# Minibinder variants against a mycobacterial dihydrolipoamide acyltransferase

Target, dihydrolipoamide acyltransferase from Mycobacterium (possibly a single domain): MSEPILVPRLGLTVEEVTIVEWQVSDGDVVTEGDVIVTVATDKVETEITAPNSGKITIEAKPDDVCEVGTAIGTITE

Starting binder, a helical minibinder of 88 residues: DSEAEFDALWDRAKNGDLEARAEVAREMIEKGFYGIEAQFLALDFIEEAGDEERAEKVKELIKKASKENAEKIMAIALEAVDKFFANR

Modelled complex:
């Protein structure tokens, strides 16, 4: 079963984030709560954690600008 | 509150209405929502309220995702919310 990793809303007026750096590699096995990616808004850089446990497939690349609610990767299993 | 009333509150908060931001922050705290979205909602309120010291503390804590930091951030938010409503 595959679950998307969705961009969270990081502030009331924030509609997008920039991918700074993935802390894990494509195909890695992650545990729910692991830090997986650092993203930036105009205010701060912050860490996103894995919403589920499983194997991560990374879809967004560093410097990509991603809208809130869109998938930046998936976690399978 | 009805869904229409909450949607109106949310819209006011997005537009920088300080009381609406305080109410949103209070709602998140009361419902036990301590995730990253709630943390940034709290920061929005604290910044709009002009509480520079609390805003700086939250900005530093929010950079690193942890349960401990989430709890600290929402405790700071509760202090700011309580101060705001006590002074109305």
């Amino acid at each position: 079963m595959s679950e998307p990793i969705l961009v969270p809303r990081l502030g009331l007026t924030v509609e997008e984030v920039t991918i700074v750096e993935w802390q894990v590699s494509d195909g890695d096995v992650v545990t729910e709560g692991d830090v997986i990616v650092t993203v930036a808004t105009d205010k701060v850089e912050t860490e996103i954690t894995a919403p589920n446990s499983g194997k991560i497939t990374i879809e967004a690349k560093p410097d990509d600008v991603c809208e809130v609610g869109t998938a930046i990767g998936t976690i399978t299993e | 509150d009805s869904e229409a009333e909450f949607d109106a509150l949310w819209d006011r908060a997005k537009n920088g209405d300080l009381e609406a931001r305080a109410e949103v922050a209070r709602e998140m705290i009361e419902k036990g929502f301590y995730g990253i979205e709630a943390q940034f909602l709290a920061l929005d309120f604290i910044e709009e309220a002009g509480d520079e010291e609390r805003a700086e503390k939250v900005k530093e804590l929010i950079k690193k995702a942890s349960k401990e930091n989430a709890e600290k951030i929402m405790a700071i938010a509760l202090e700011a919310v309580d101060k705001f409503f006590a002074n109305r």

The site on the target comprises a loop from Pro8 to Thr13, the loop residues Val35, Lys43 and Val44, and the strand residues Glu45, Thr46, Glu47 and Thr49. All structures and outcomes here are computed, and none is confirmed by experiment.

Each variant is built on and compared with the reference, the best design so far, initially the starting binder. Residues belong to the binder unless marked as the target's. Both chains have a Glu47.

## 1. Ala25Leu

Ala25, in helix 2, has no steady contact with the target. Set against the reference, the variant is indistinguishable in predicted binding.

Leu25 makes no steady contact either, which probably explains why the extra bulk matters little. Asp44 stops packing against target Gly11 and Leu12, at no evident cost. The replacement is not kept.

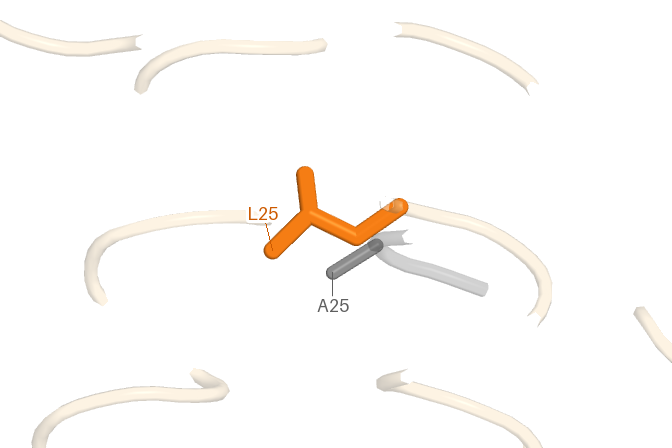
Ala25Leu, with no target residue near enough to draw; close-ups show the old side chain in gray, the new in orange and target residues in blue. In every panel, a dashed line is a polar contact in that particular model; some don't hold up in repeat predictions, and the text doesn't count them.

## 2. Glu37Met + Lys63Tyr

Glu37, in helix 3, packs against target Pro8 and Arg9 and hydrogen-bonds to that arginine's backbone. Lys63, in helix 4, only grazes target Glu45, Thr46 and Glu47. With both replacements applied, predicted binding is greatly reduced.

Met37 merely brushes target Arg9, Tyr63 stays peripheral, and Lys59 leaves target Val44. Methionine cannot reproduce the carboxylate's hydrogen bond, a plausible cause, although losing a positive charge near the acidic strand may also count. Neither replacement is kept.

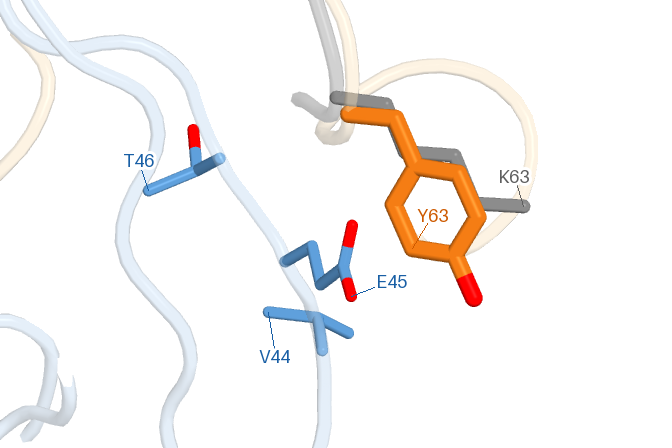
Lys63Tyr beside target Val44, Glu45 and Thr46.

## 3. Lys14Ser + Lys63Glu + Ala65Met

Lys14, in helix 1, rests on target Leu12, and Lys63 skims the target strand. Ala65, in the loop after helix 4, packs against target Glu47 and makes a backbone hydrogen bond to it. The variant's predicted affinity is far lower than the reference's.

Ser14 hardly reaches target Leu12, and Asp44 also loses its packing there. Met65 keeps the backbone bond but not the packing, while Glu63 puts an acid near two target glutamates. Any of these could contribute, and all three replacements are dropped.

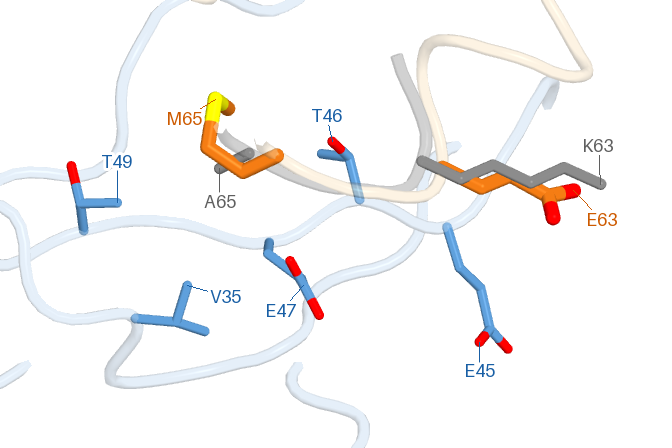
Ala65Met and Lys63Glu with target Val35, Glu45, Thr46, Glu47 and Thr49.

## 4. Asp44Tyr + Glu47Val

Asp44 and Glu47, in helix 3, each form a salt bridge with target Lys43. Asp44 also lies against target Gly11 and Leu12 and hydrogen-bonds to the Leu12 backbone. With this pair replaced, the binder is predicted to grip the target much worse.

The model cannot place the binder reliably, so new contacts are unknown. Removing both acidic partners of the target lysine is a likely reason. The reference stands.

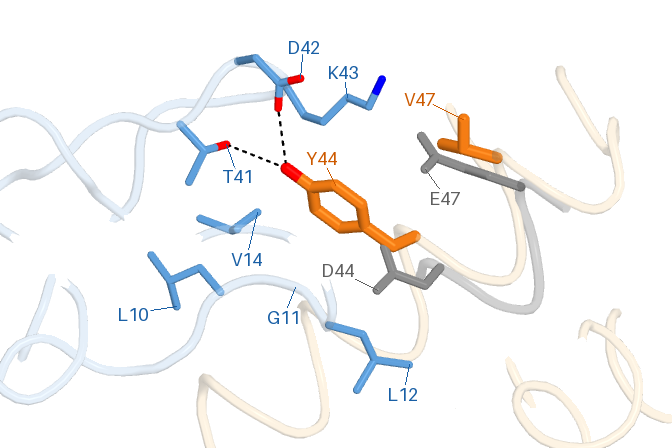
Asp44Tyr and Glu47Val with nearby target residues, including Gly11, Leu12 and Lys43.

## 5. Glu37Pro + Asp44Ser + Lys59Arg

Glu37 and Asp44 hydrogen-bond to the backbone of the target loop, at Arg9 and Leu12 respectively. Lys59, in helix 4, leans on target Val44. Against the reference, the variant's computed binding is far inferior.

No dependable binding geometry emerges. Proline may disturb helix 3, and serine cannot form the salt bridge to target Lys43. The milder arginine replacement cannot be judged separately, and none is kept.

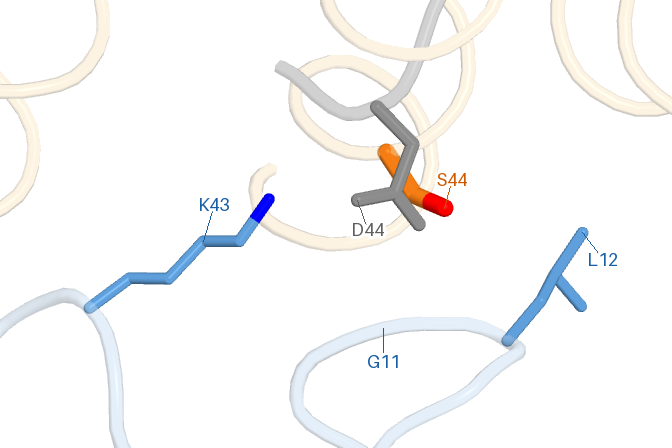
Asp44Ser with target Gly11, Leu12 and Lys43.

## 6. Glu47Arg

The binder's Glu47 pairs with target Lys43. With Glu47Arg applied, predicted binding is reduced.

Arg47 brings a positive charge close to that lysine. Asp44 also loses its own salt bridge and its packing on target Leu12, and Lys59 loses target Val44. Repulsion probably unsettles this part of the interface, so this single replacement argues for an acid at position 47. The glutamate stays.

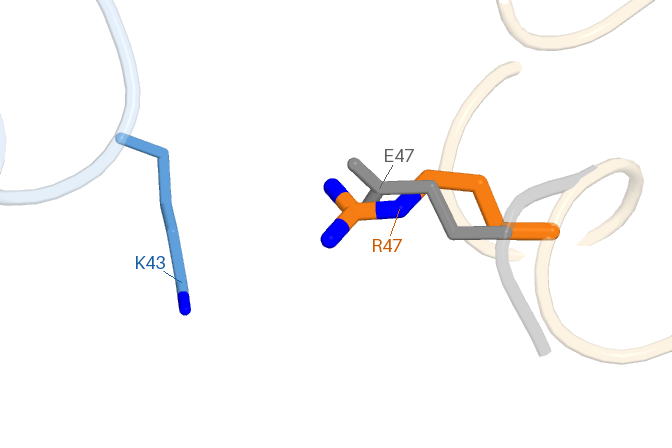
Glu47Arg next to target Lys43.

## 7. Asp1Ser

Asp1, at the amino terminus, makes no lasting contact with the target. The variant's predicted affinity is higher than the reference's.

Ser1 is also clear of the target, and the contacts do not explain the gain. The Asp1Ser variant becomes the reference.

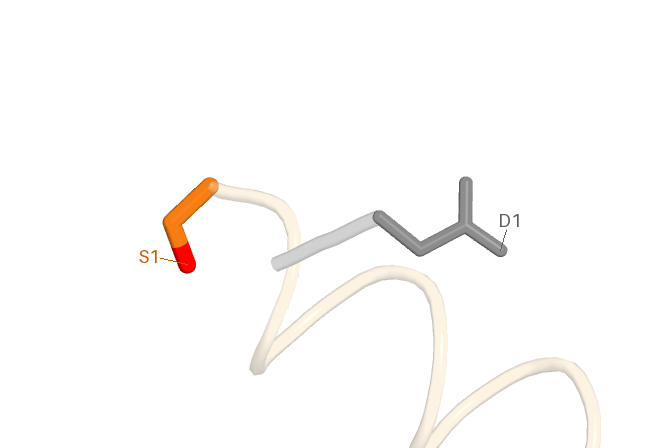
Asp1Ser, with the old binder laid onto the new pose and no target residue near enough to draw.

## 8. Trp10Val + Ile36Met + Ala65Lys

Trp10, in helix 1, covers target Leu12. Ile36, in helix 3, sits against target Pro8, Leu10 and Thr46, and Ala65 meets target Glu47. With these replacements, the modelled grip on the target is much worse.

The binder's position becomes uncertain. Valine offers much less hydrophobic surface than tryptophan, methionine is more flexible than isoleucine, and lysine may crowd the strand. Their shares cannot be separated, and all are discarded.

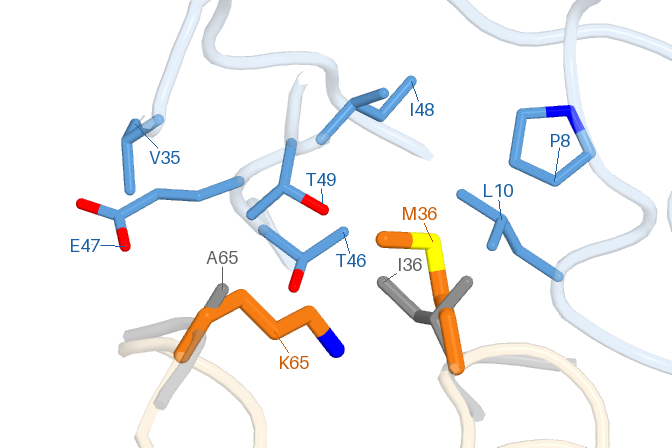
Ile36Met and Ala65Lys among target residues including Pro8, Leu10, Thr46 and Glu47.

## 9. Ala65Pro

Ala65 touches target Glu47 through both packing and a backbone hydrogen bond. Set against the reference, the variant is far inferior in predicted binding.

Pro65 packs against target Glu47 and Thr49, but the hydrogen bond is gone. Ile36 also loses target Thr46, and Lys59 loses target Val44. Proline has no amide hydrogen and restricts the backbone, so it probably spoils the fit along the strand. Ala65 is retained.

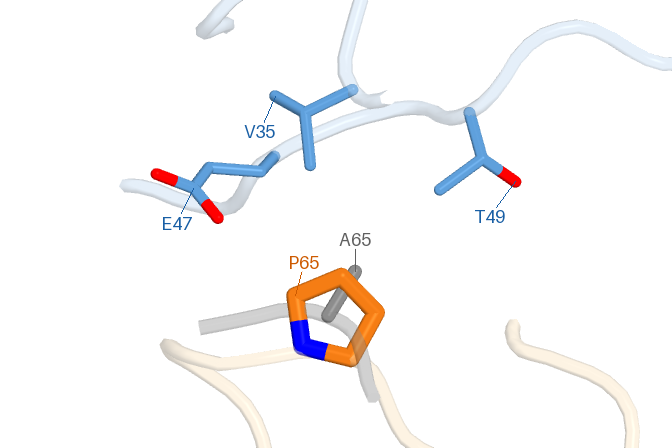
Ala65Pro with target Val35, Glu47 and Thr49.

## 10. Phe40Met + Lys59Glu + Lys64Met

Phe40, in helix 3, spans target Leu10, Val44 and Thr46. Lys59 also touches target Val44, and the loop residue Lys64 forms a salt bridge with target Glu47. With all three replaced, computed binding is sharply reduced.

The prediction settles on no trustworthy arrangement. Losing the ring that bridges the target's loop and strand may be responsible, as may removing two positive charges near an acidic surface. The reference is unchanged.

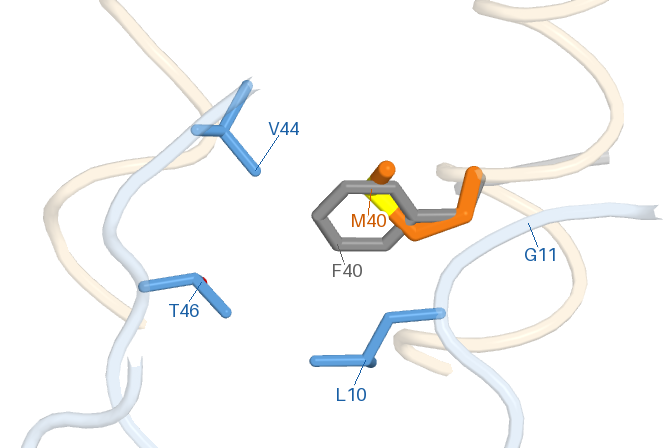
Phe40Met with target Leu10, Gly11, Val44 and Thr46.

## 11. Gly35Pro + Glu37Gln + Lys64Glu

Gly35, in the loop before helix 3, has no steady target contact. Glu37 engages target Pro8 and Arg9, and Lys64 pairs with target Glu47. Compared with the reference, the variant's expected affinity is far lower.

Pro35 stays off the target, and its neighbor Ile36 loses target Thr46. Gln37 keeps only target Pro8, and Glu64 scarcely touches target Glu47. The lost polar bonds, like-charge repulsion and a stiffer loop are all possible causes. None of the replacements is kept.

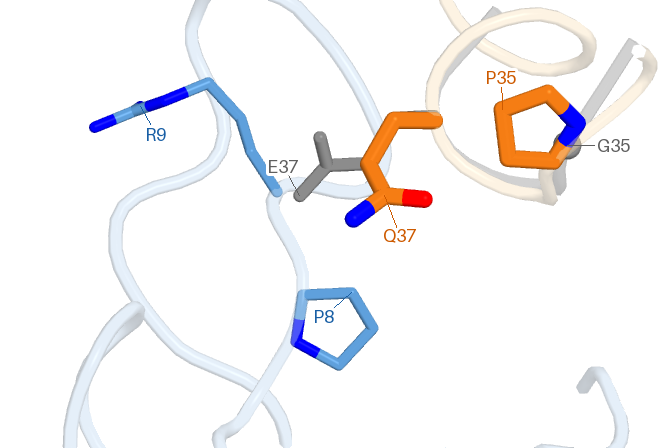
Glu37Gln and Gly35Pro near target Pro8 and Arg9.

## 12. Lys64His

Lys64 makes a salt bridge to target Glu47. With Lys64His, the binder is predicted to grip the target about the same.

His64 hydrogen-bonds to that glutamate and packs against it. These contacts apparently make up for the salt bridge, suggesting that a full positive charge is not essential here. The reference keeps Lys64.

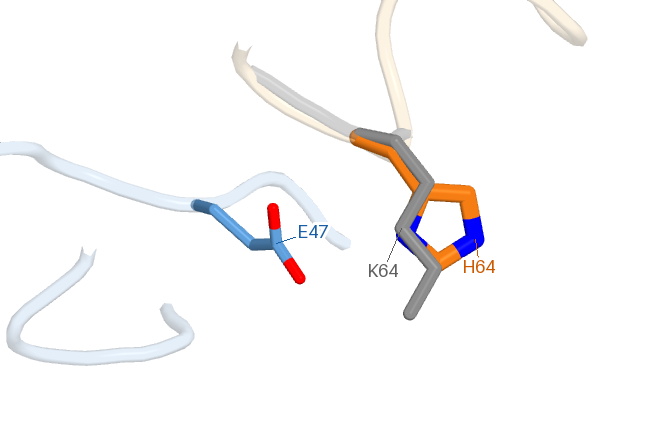
Lys64His beside target Glu47.

## 13. Ile62Gln + Ala65Leu

Ile62, in helix 4, packs against target Val44 and makes a backbone hydrogen bond to target Thr46. Ala65 holds target Glu47 further along the strand. The variant's modelled binding is far inferior to the reference's.

No reliable complex is obtained. Glutamine is a polar substitute at a hydrophobic contact, and leucine may be too bulky for position 65, so both attachments to the strand could suffer. Both replacements are dropped.

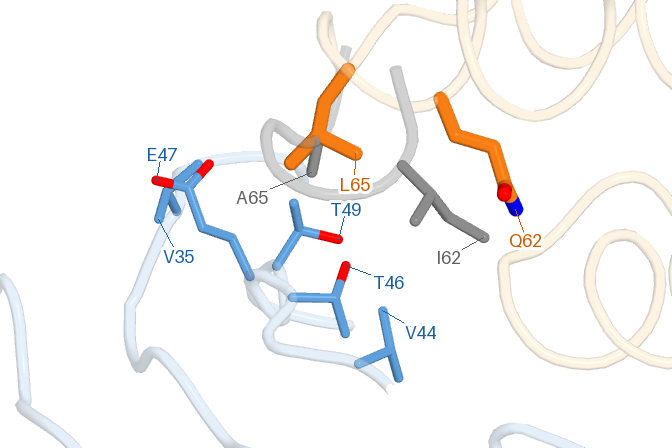
Ala65Leu and Ile62Gln with target Val35, Val44, Thr46, Glu47 and Thr49.

## 14. Leu41Val + Lys64His + Glu68Lys

Leu41, in helix 3, touches target Leu12, and Lys64 pairs with target Glu47. Glu68, in helix 5, has no steady target contact. With the three replacements applied, predicted binding is enhanced.

Val41 still touches target Leu12, His64 again packs against and hydrogen-bonds to target Glu47, and Lys68 makes no steady contact. Since Lys64His alone is neutral, the gain probably involves the other replacements or their combination with it. Lys68 might suit the acidic target at long range, but the contacts offer no clear explanation. This variant becomes the reference.

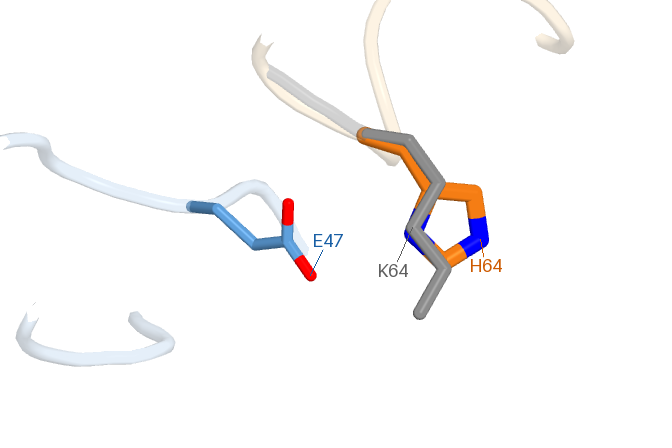
Lys64His with target Glu47.

## 15. Trp10Phe + Lys63Glu + His64Glu

Trp10 lies on target Leu12, Lys63 skirts the target strand, and His64 bonds to target Glu47. The variant's computed affinity is far lower than the reference's.

Phe10 packs against target Arg9 and Leu12, and Asp44 picks up target Gly11, but the strand side comes apart. Glu64 has no steady contact, Glu63 only brushes target Lys43 and Val44, Ile62 loses target Val44, and the backbone bonds of Ile62 and Ala65 disappear. Repulsion between the new acids and target Glu45 and Glu47 is a likely cause, though no replacement is isolated. None is kept.

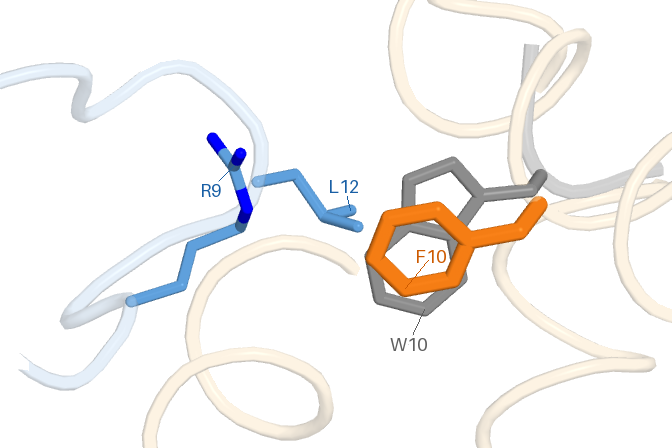
Trp10Phe with target Arg9 and Leu12.

## 16. Ala20Thr + Phe84Tyr

Neither Ala20, in helix 2, nor Phe84, in helix 5, has a steady target contact. With this pair replaced, the binder is predicted to grip the target much better.

Thr20 and Tyr84 also stay off the target, but contacts shift elsewhere. Asp7 gains a salt bridge with target Arg9, and Trp10 extends its packing to target Arg9 and Gly11, while Lys14 and Val41 stop packing against target Leu12. The replacements may act indirectly by adjusting how helix 1 sits, and neither can be credited alone. Both are kept.

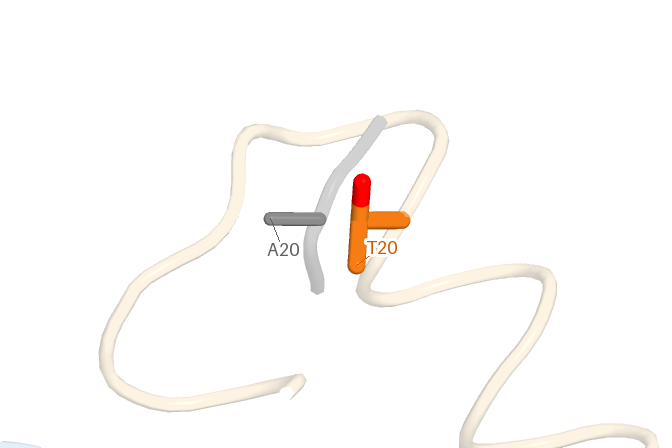
Ala20Thr, with no target residue near enough to draw.

## The best design

Variant 16 is the best overall, carrying Asp1Ser + Ala20Thr + Leu41Val + Lys64His + Glu68Lys + Phe84Tyr. Its interface is modelled with confidence, and its predicted binding is far better than the starting binder's.

Final sequence: SSEAEFDALWDRAKNGDLETRAEVAREMIEKGFYGIEAQFVALDFIEEAGDEERAEKVKELIKHASKKNAEKIMAIALEAVDKYFANR

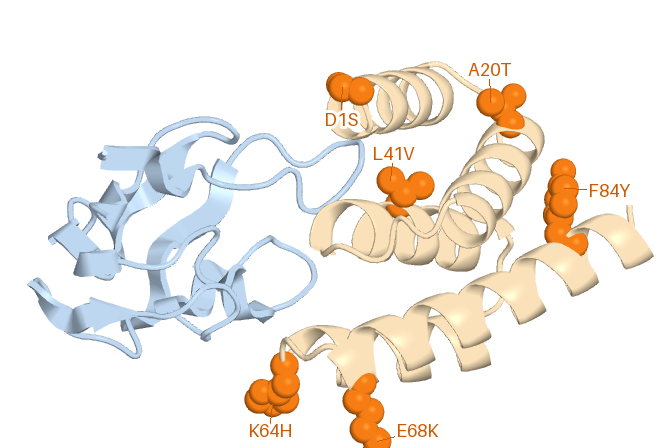
The final complex, with the target in pale blue, the binder in pale orange and side chains that differ from the start as orange spheres.

## What the target wants

At the target loop, the predictions favor hydrophobic cover bordered by acids. Trp10, Ala13 and Arg21 surround target Leu12, with Lys14 and Asp44 hydrogen-bonding to its backbone. Ile36 covers target Pro8 and Leu10, and aromatic Phe40 links the loop to target Val44 and Thr46. Asp7 and Glu37 pair with target Arg9, while Asp44 and Glu47 pair with target Lys43.

Along the target strand, they favor intact backbone hydrogen bonds from hydrophobic Ile62 and small Ala65, with Lys59 against target Val44 and lysine or histidine at position 64 facing target Glu47.

The clearest things to avoid, each tested alone, are a positive charge at binder position 47 and proline at 65. Acids at 63 or 64, bulky residues at 65 and replacements of Trp10, Ile36, Glu37, Phe40, Asp44, Lys59 or Ile62 also look unfavorable, though only from combined variants. Every predicted gain leaves those interface side chains in place and includes a replacement outside the interface, so such outlying positions are worth exploring.